# Shaping a minibinder against integration host factor subunit beta

Let's begin with a phenylalanine. It sat on a strand of our target, integration host factor subunit beta from Planctomycetia, and side chains from neighboring helices of a 65-residue minibinder gathered around its ring.

Here is the target: MTKQDIVRALCERLDMPKAQAQQVVQTTFDALIDSLVQEGRVELRNFGVFQIKQRQGRTARNPRTGEAVHVEPRSSVSFKPGKEMEDRVRQLDKPQVAQSTPSPKQPAAQFGHAPPNTASEPGYS

And here is the starting binder: PKTRYEALIEYQNTPEGMSIAFSIAALLMLADAMEKNGMDSTGVRELADELKDMYIATVERLYNQ

Predicted starting complex, target first:
Amino acid sequence: MTKQDIVRALCERLDMPKAQAQQVVQTTFDALIDSLVQEGRVELRNFGVFQIKQRQGRTARNPRTGEAVHVEPRSSVSFKPGKEMEDRVRQLDKPQVAQSTPSPKQPAAQFGHAPPNTASEPGYS
Amino acid sequence: PKTRYEALIEYQNTPEGMSIAFSIAALLMLADAMEKNGMDSTGVRELADELKDMYIATVERLYNQ
């Protein structure tokens, strides 16, 4: 997803003029980058943490040519998912029926009567 | 075999995964700023939640490939 995709979503969902959406998106990204550069870390509650990581320089060899290749040190940005995101992903690793309750919108399915149910009620699917 | 959490970690280290993560962060920061100025942030937070759902769905899709 790009900045343009966010701008489009703001225009369509919030009825925001395109020029305003572009400015808001750009200003917000600039603020995020500035905070990350100045503090090395930006934490978003219920989402995760962005950090600047420094990769150490090293020397490696190209196995095809045998030529030494120096990999220079560089800074990069990493993202670590927070607890909410971890929990959502961990829930996907469980069997799909491992939720504490089945779908909350339906009663237990029983033969012989037709309550509003997952497959029997065309009015809400 | 790889877990879905390991697939999440792998995806977030890709340019696409990082770009989506930045987009969610920007929307959350925007929502916070709107609330500090007394503005209704509901639509922005809903969009951020939709991006979180898309991020997780993409991880699931890549895991199943």
């Amino acid at each position: 997803m790009t900045k343009q995709d966010i701008v489009r979503a703001l225009c369509e969902r919030l009825d925001m003029p395109k020029a305003q959406a572009q400015q808001v998106v750009q200003t917000t990204f600039d603020a995020l980058i500035d905070s990350l550069v100045q503090e090395g870390r930006v934490e978003l509650r219920n989402f995760g943490v962005f950090q600047i990581k420094q990769r150490q320089g090293r020397t490696a060899r190209n196995p095809r040519t045998g030529e030494a290749v120096h990999v220079e040190p560089r800074s990069s940005v990493s993202f670590k998912p927070g607890k909410e995101m971890e929990d959502r992903v961990r829930q996907l690793d469980k069997p799909q029926v491992a939720q504490s309750t089945p779908s909350p919108k339906q009663p237990a399915a029983q033969f012989g009567h037709a309550p509003p149910n997952t497959a029997s009620e065309p009015g809400y699917s | 075999p790889k877990t879905r959490y390991e697939a999440l970690i792998e995806y977030q280290n890709t340019p696409e995964g990082m770009s989506i993560a930045f987009s969610i962060a920007a929307l959350l920061m925007l929502a916070d700023a709107m609330e500090k100025n007394g503005m209704d942030s509901t639509g922005v937070r809903e969009l951020a939640d939709e991006l979180k759902d898309m991020y997780i769905a993409t991880v699931e899709r890549l895991y199943n490939q």

That ring was the target's Phe47. Bear in mind that every structure and binding outcome here was computed, with no affinity experiment behind it.

## Mutant 1: R4Y and Q12R

With R4Y and Q12R, predicted affinity rose sharply. On the binder's first helix, Tyr4 still lay against target Leu92 and Asp93, though without arginine's salt bridge to Asp93 or its hydrogen bond to Leu92. Arg12 preserved glutamine's hydrogen bond to the target's Phe79 backbone.

Nearby, binder Tyr5 gained a backbone hydrogen bond to target Asp93, and binder Leu8 reached target Glu86, so perhaps the helix settled more snugly. This became the running best.

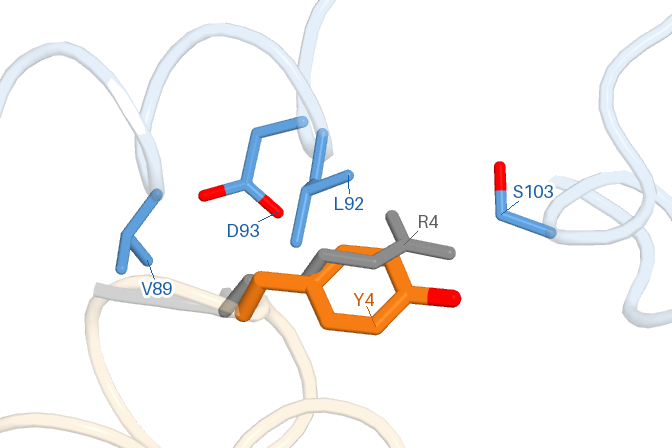
R4Y near target Val89, Leu92 and Asp93, with the old binder overlaid on the new pose, the old side chain gray, the new orange and target residues blue. In every panel, a dashed line is a polar contact in that particular model; a bond that most other predictions lack is treated as absent in the text.

## Mutant 2: K2E and K52R

K2E and K52R brought a large predicted loss and were dropped. Binder position 2, in a loop, had no lasting contact either way. On the third helix, Arg52 kept lysine's hold on target Asn46, Phe47 and Met85 and added a salt bridge to Glu84. But it also approached the target's Arg88, and that repulsion may have outweighed the attraction.

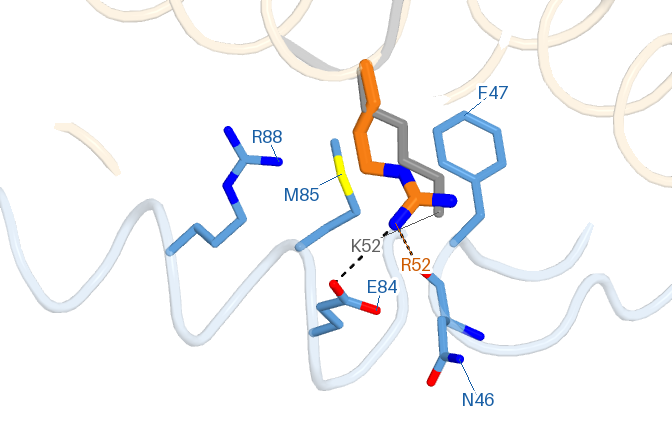
K52R among target Asn46, Phe47, Glu84, Met85 and Arg88.

## Mutant 3: Y5Q and F22V

The modelled interaction got weaker with Y5Q and F22V, so the running best stood. Binder Tyr5 had hydrogen-bonded to target Glu86 and Asp93; glutamine only grazed that region. On the second helix, Val22 kept target Phe50 and found Phe29, but lost Leu32 and Leu36. Removing either ring could have left the interface underfilled.

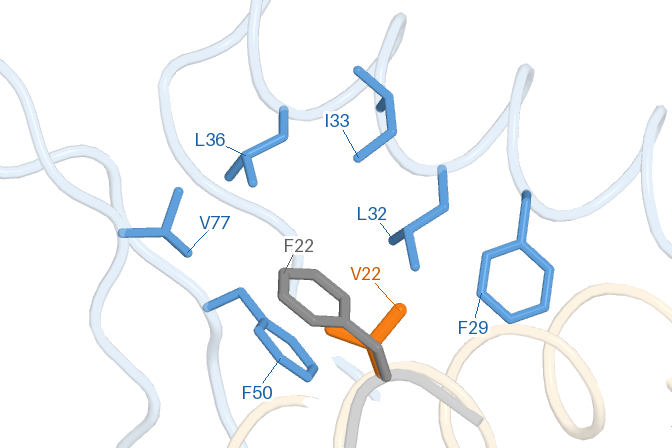
F22V with target Phe29, Leu32, Leu36 and Phe50.

## Mutant 4: L8I and M54L

L8I with M54L was expected to reduce affinity greatly, and neither was kept. Binder Leu8 had spanned target Pro81, Glu86 and Val89, whereas isoleucine, which branches closer to the backbone, reached only Val89. Binder position 54 merely brushed target Met1 before and after, making position 8 the likelier cause.

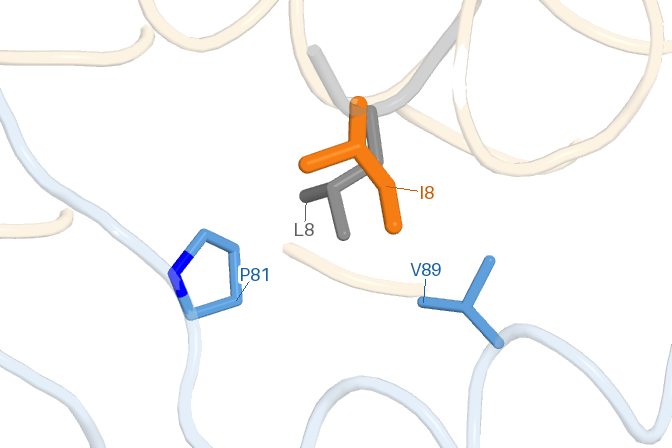
L8I beside target Pro81 and Val89, with the old binder overlaid on the new pose.

## Mutant 5: S19R and A21P

For S19R and A21P, the predicted effect was negative, leaving the running best unchanged. Binder Arg19 lost serine's hydrogen bond to the target's Met1 backbone. Pro21 retained alanine's contacts with target Phe47, Phe50 and Phe79, but proline lacks a backbone amide hydrogen and may have strained the second helix.

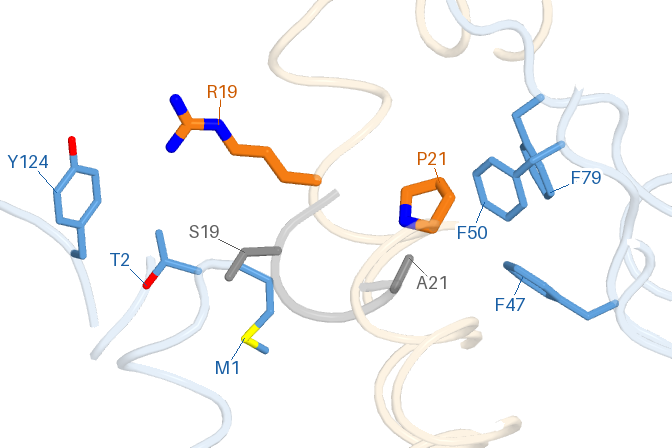
A21P and S19R near target Met1, Phe47, Phe50 and Phe79.

## Mutant 6: E6D and N13Q

E6D and N13Q gave a predicted gain, and both joined the running best. Binder position 6 made no persistent contact with either side chain. In the following loop, Asn13 had skimmed target Ser78 and Phe79, while glutamine held on to nothing. The contacts did not explain this one.

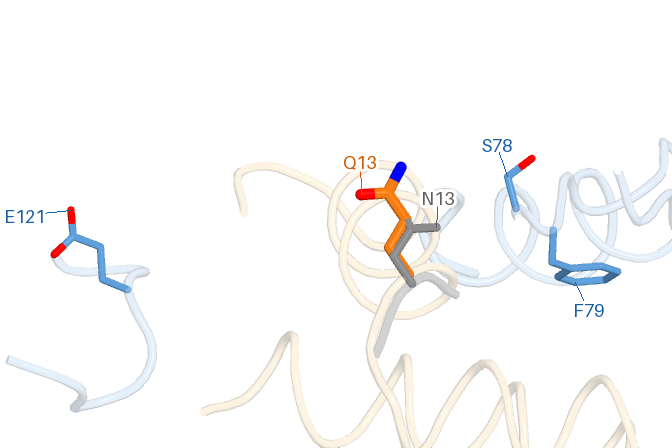
N13Q near target Ser78 and Phe79.

## Mutant 7: Y4R and S23N

Predicted affinity fell with Y4R and S23N, and both were set aside. Yet binder Arg4 recovered its bonds to target Leu92 and Asp93, and Asn23, replacing a loosely engaged serine, hydrogen-bonded to target Met1 and touched Ile6. Polar groups must shed water to pair up, which may have cancelled the benefit. Like the first mutant, this suggested a preference for Tyr4 without isolating it.

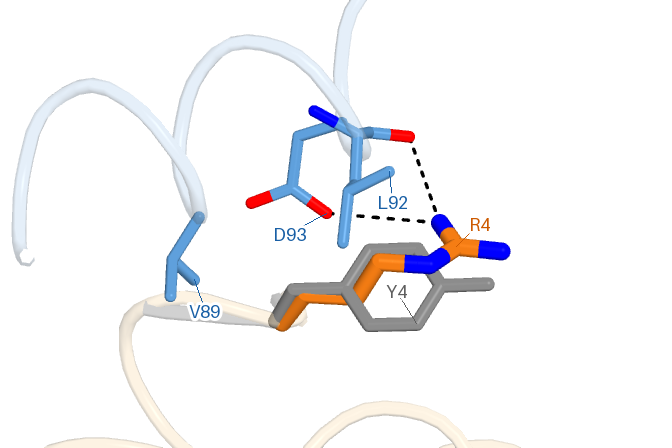
Y4R beside target Val89, Leu92 and Asp93.

## Mutant 8: A21V and D53Y

A21V and D53Y made the modelled interaction much weaker and were discarded. Binder Val21 met the same target phenylalanines as alanine, possibly crowding them. On the third helix, Tyr53 gave up aspartate's salt bridge to target Arg88 for a glancing touch. Either change could have been responsible.

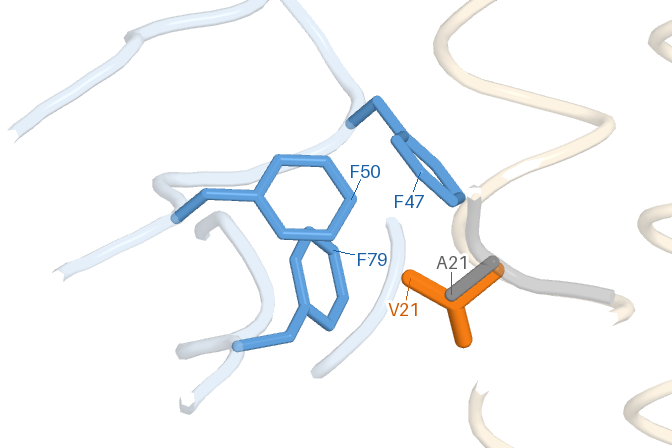
A21V among target Phe47, Phe50 and Phe79.

## Mutant 9: I24S and L51F

The predicted effect of I24S and L51F was strongly negative, so neither went forward. Binder Ser24 still touched target Phe47, but offered that ring far less nonpolar surface than isoleucine had. Binder position 51 switched from target Met1 to Ile6, and binder Ala25 lost target Leu32. Poorer hydrophobic fit was a plausible cause, despite new contacts elsewhere.

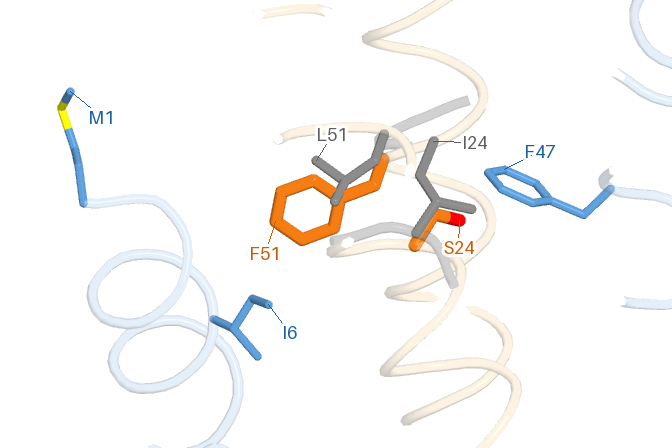
L51F and I24S with target Met1, Ile6 and Phe47.

## Mutant 10: K52M and Y55F

With K52M and Y55F, predicted affinity fell steeply, and the running best held. Binder Met52 stayed against target Phe47 and Met85 but could not donate lysine's hydrogen bond to the Asn46 backbone. Binder Phe55 kept tyrosine's contact with target Met85. The missing polar tips may therefore have mattered.

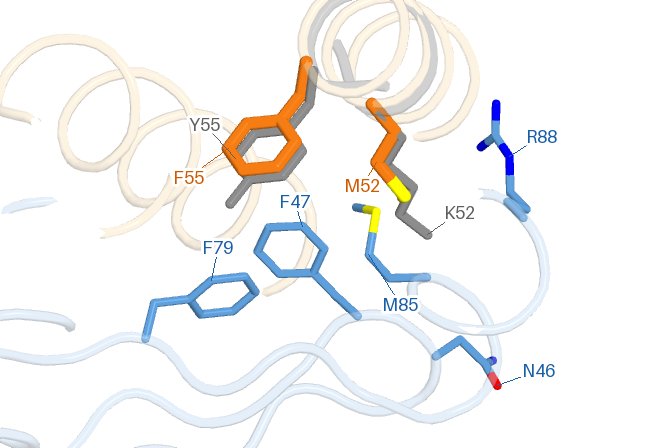
K52M and Y55F near target Asn46, Phe47, Phe79 and Met85.

## Mutant 11: L28R and L30P

L28R and L30P produced a heavy predicted loss and were left behind. Binder Leu28 had covered target Leu44 and Phe47, and Leu30 had rested on target Val24. The mutant could not be placed reliably, so its contacts were unknown. A charge in a greasy patch and a proline in mid-helix were both plausible disruptions.

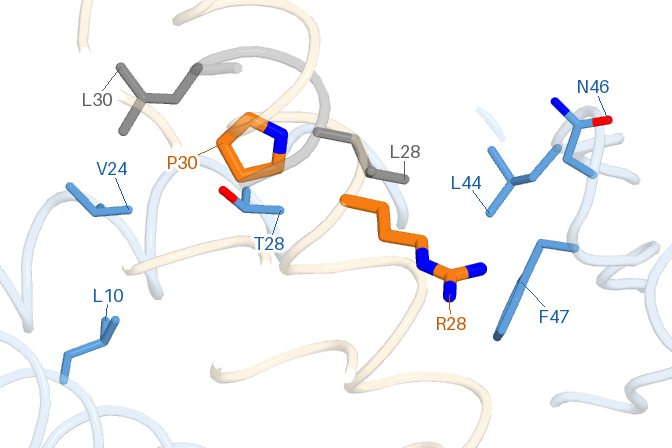
L28R and L30P with target Val24, Leu44 and Phe47.

## Mutant 12: T3I and Y5F

T3I and Y5F were expected to reduce affinity substantially and were not retained. Binder Ile3 lost threonine's contact with target Asp93. Phe5 still met target Glu86 but lacked the hydroxyl to hydrogen-bond with it, and no longer reached Arg90. Backbone bonds from binder positions 4 and 5 to Asp93 also vanished, suggesting that this end had loosened.

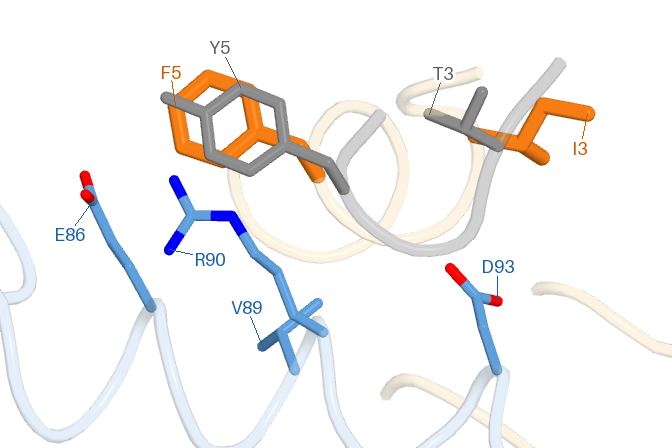
Y5F and T3I near target Glu86, Arg90 and Asp93.

## Mutant 13: G17L and G43P

G17L and G43P made the modelled interaction stronger and entered the running best. Binder Leu17, like glycine, had no settled target contact. On the third helix, Pro43 leaned on target Arg13 and Leu14, where glycine had hardly reached Leu14. Replacing flexible glycines may also have steadied the fold. Meanwhile, binder Gln13 took over from Arg12 in hydrogen-bonding to the target's Phe79 backbone.

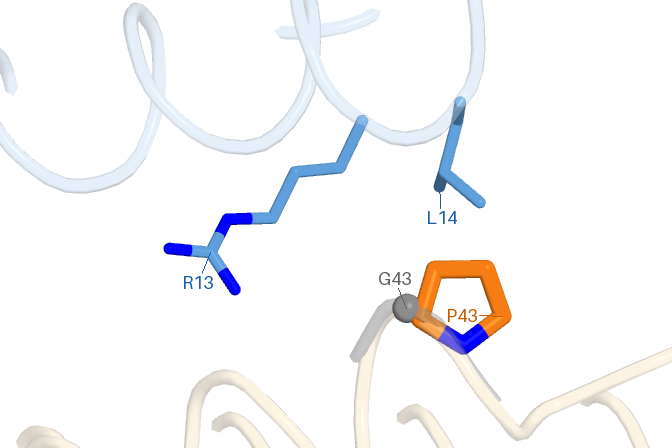
G43P beside target Arg13 and Leu14.

## Mutant 14: A26H and K52L

A predicted loss followed A26H and K52L, so both were dropped. Binder Ala26 had touched only target Phe29; histidine added Ile6, Val25 and Thr28, along with hydrogen bonds to the target backbone. Binder Leu52, however, traded target Met85 for Arg88 and lost the Asn46 hydrogen bond. That may have masked any benefit from histidine.

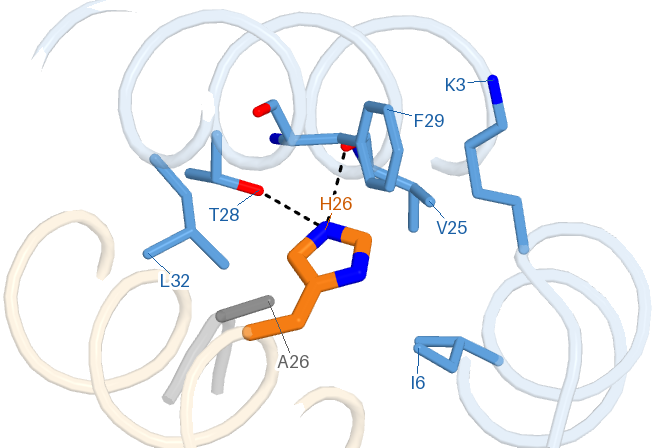
A26H among target Ile6, Val25, Thr28 and Phe29.

## Mutant 15: A25L and L30F

A25L and L30F sent predicted affinity far below that of the running best, which stayed in place. Both second-helix positions kept their partners, with Leu25 adding target Val42 and Phe30 adding target Leu10 and Leu14. So contacts alone gave no explanation, though the extra bulk may have strained a close fit.

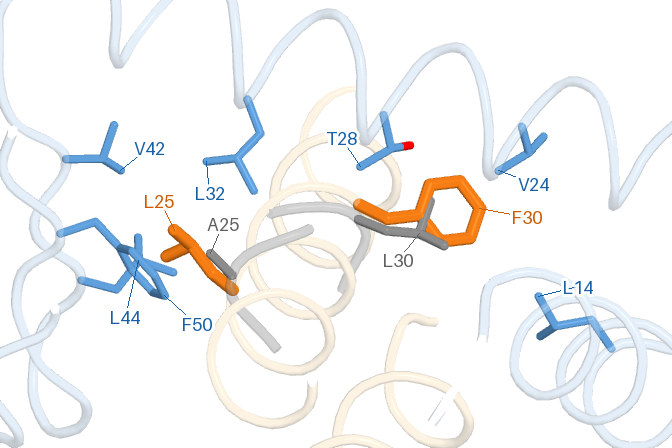
A25L and L30F with target Leu14, Val24, Leu32, Val42, Leu44 and Phe50.

## Mutant 16: Q13V and Y55K

Q13V and Y55K had a markedly negative predicted effect and were not adopted. Binder Val13 lost glutamine's contact with target Ser78 and its hydrogen bond to Phe79. Binder Tyr55 had nestled against target Phe79 and Met85, which lysine scarcely reached. A charged, flexible chain probably suited that nonpolar patch poorly.

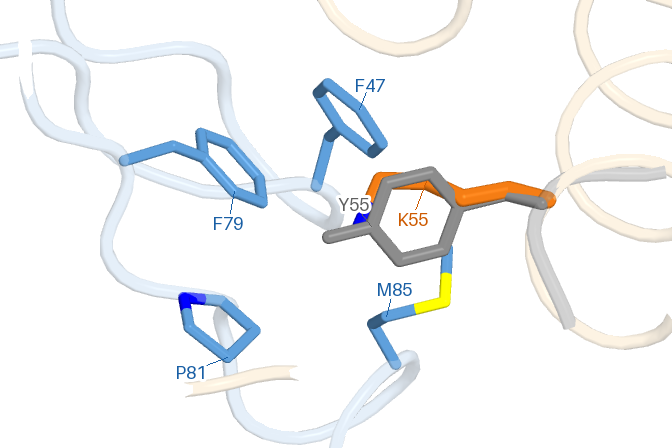
Y55K near target Phe47, Phe79 and Met85.

## What the target wanted

The best design overall was mutant 13, carrying R4Y, E6D, Q12R, N13Q, G17L and G43P, for a large predicted gain over the start.

Here is its sequence: PKTYYDALIEYRQTPELMSIAFSIAALLMLADAMEKNGMDSTPVRELADELKDMYIATVERLYNQ

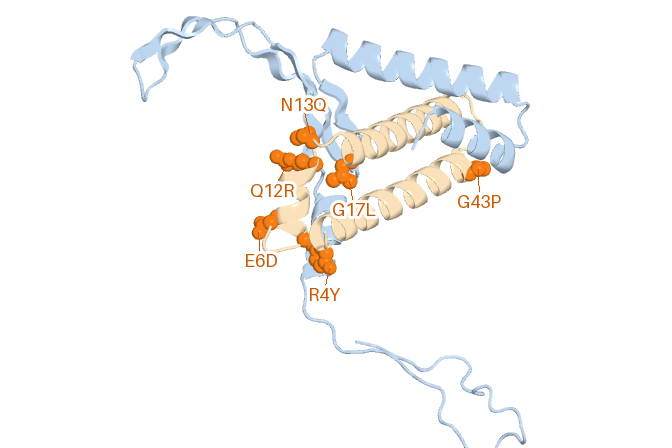
The final complex, with the target pale blue, the binder pale orange and side chains that differ from the start as orange spheres.

So what should you take away? The mutations came in pairs, so each single-position preference remained an inference. At the center, the predictions favored a hydrophobic second helix, with small alanines at binder positions 21 and 25, aromatic Phe22, and aliphatic Ile24, Leu28 and Leu30. These covered target Phe47 and the nonpolar surface beyond it.

On the binder's first helix, they favored tyrosines at 4 and 5 and leucine at 8, followed in the loop by Gln13, bonded to the target's Phe79 backbone. On the third, they favored Pro43 against target Arg13 and Leu14, Lys52 reaching target Asn46, Asp53 opposite target Arg88, and Tyr55 over target Met85.

The predictions disfavored extra bulk in snug sites, prolines in the second helix, polar replacements on nonpolar patches, and trading away the binder's Tyr5 or Lys52. Extra contacts alone were no promise of higher predicted affinity.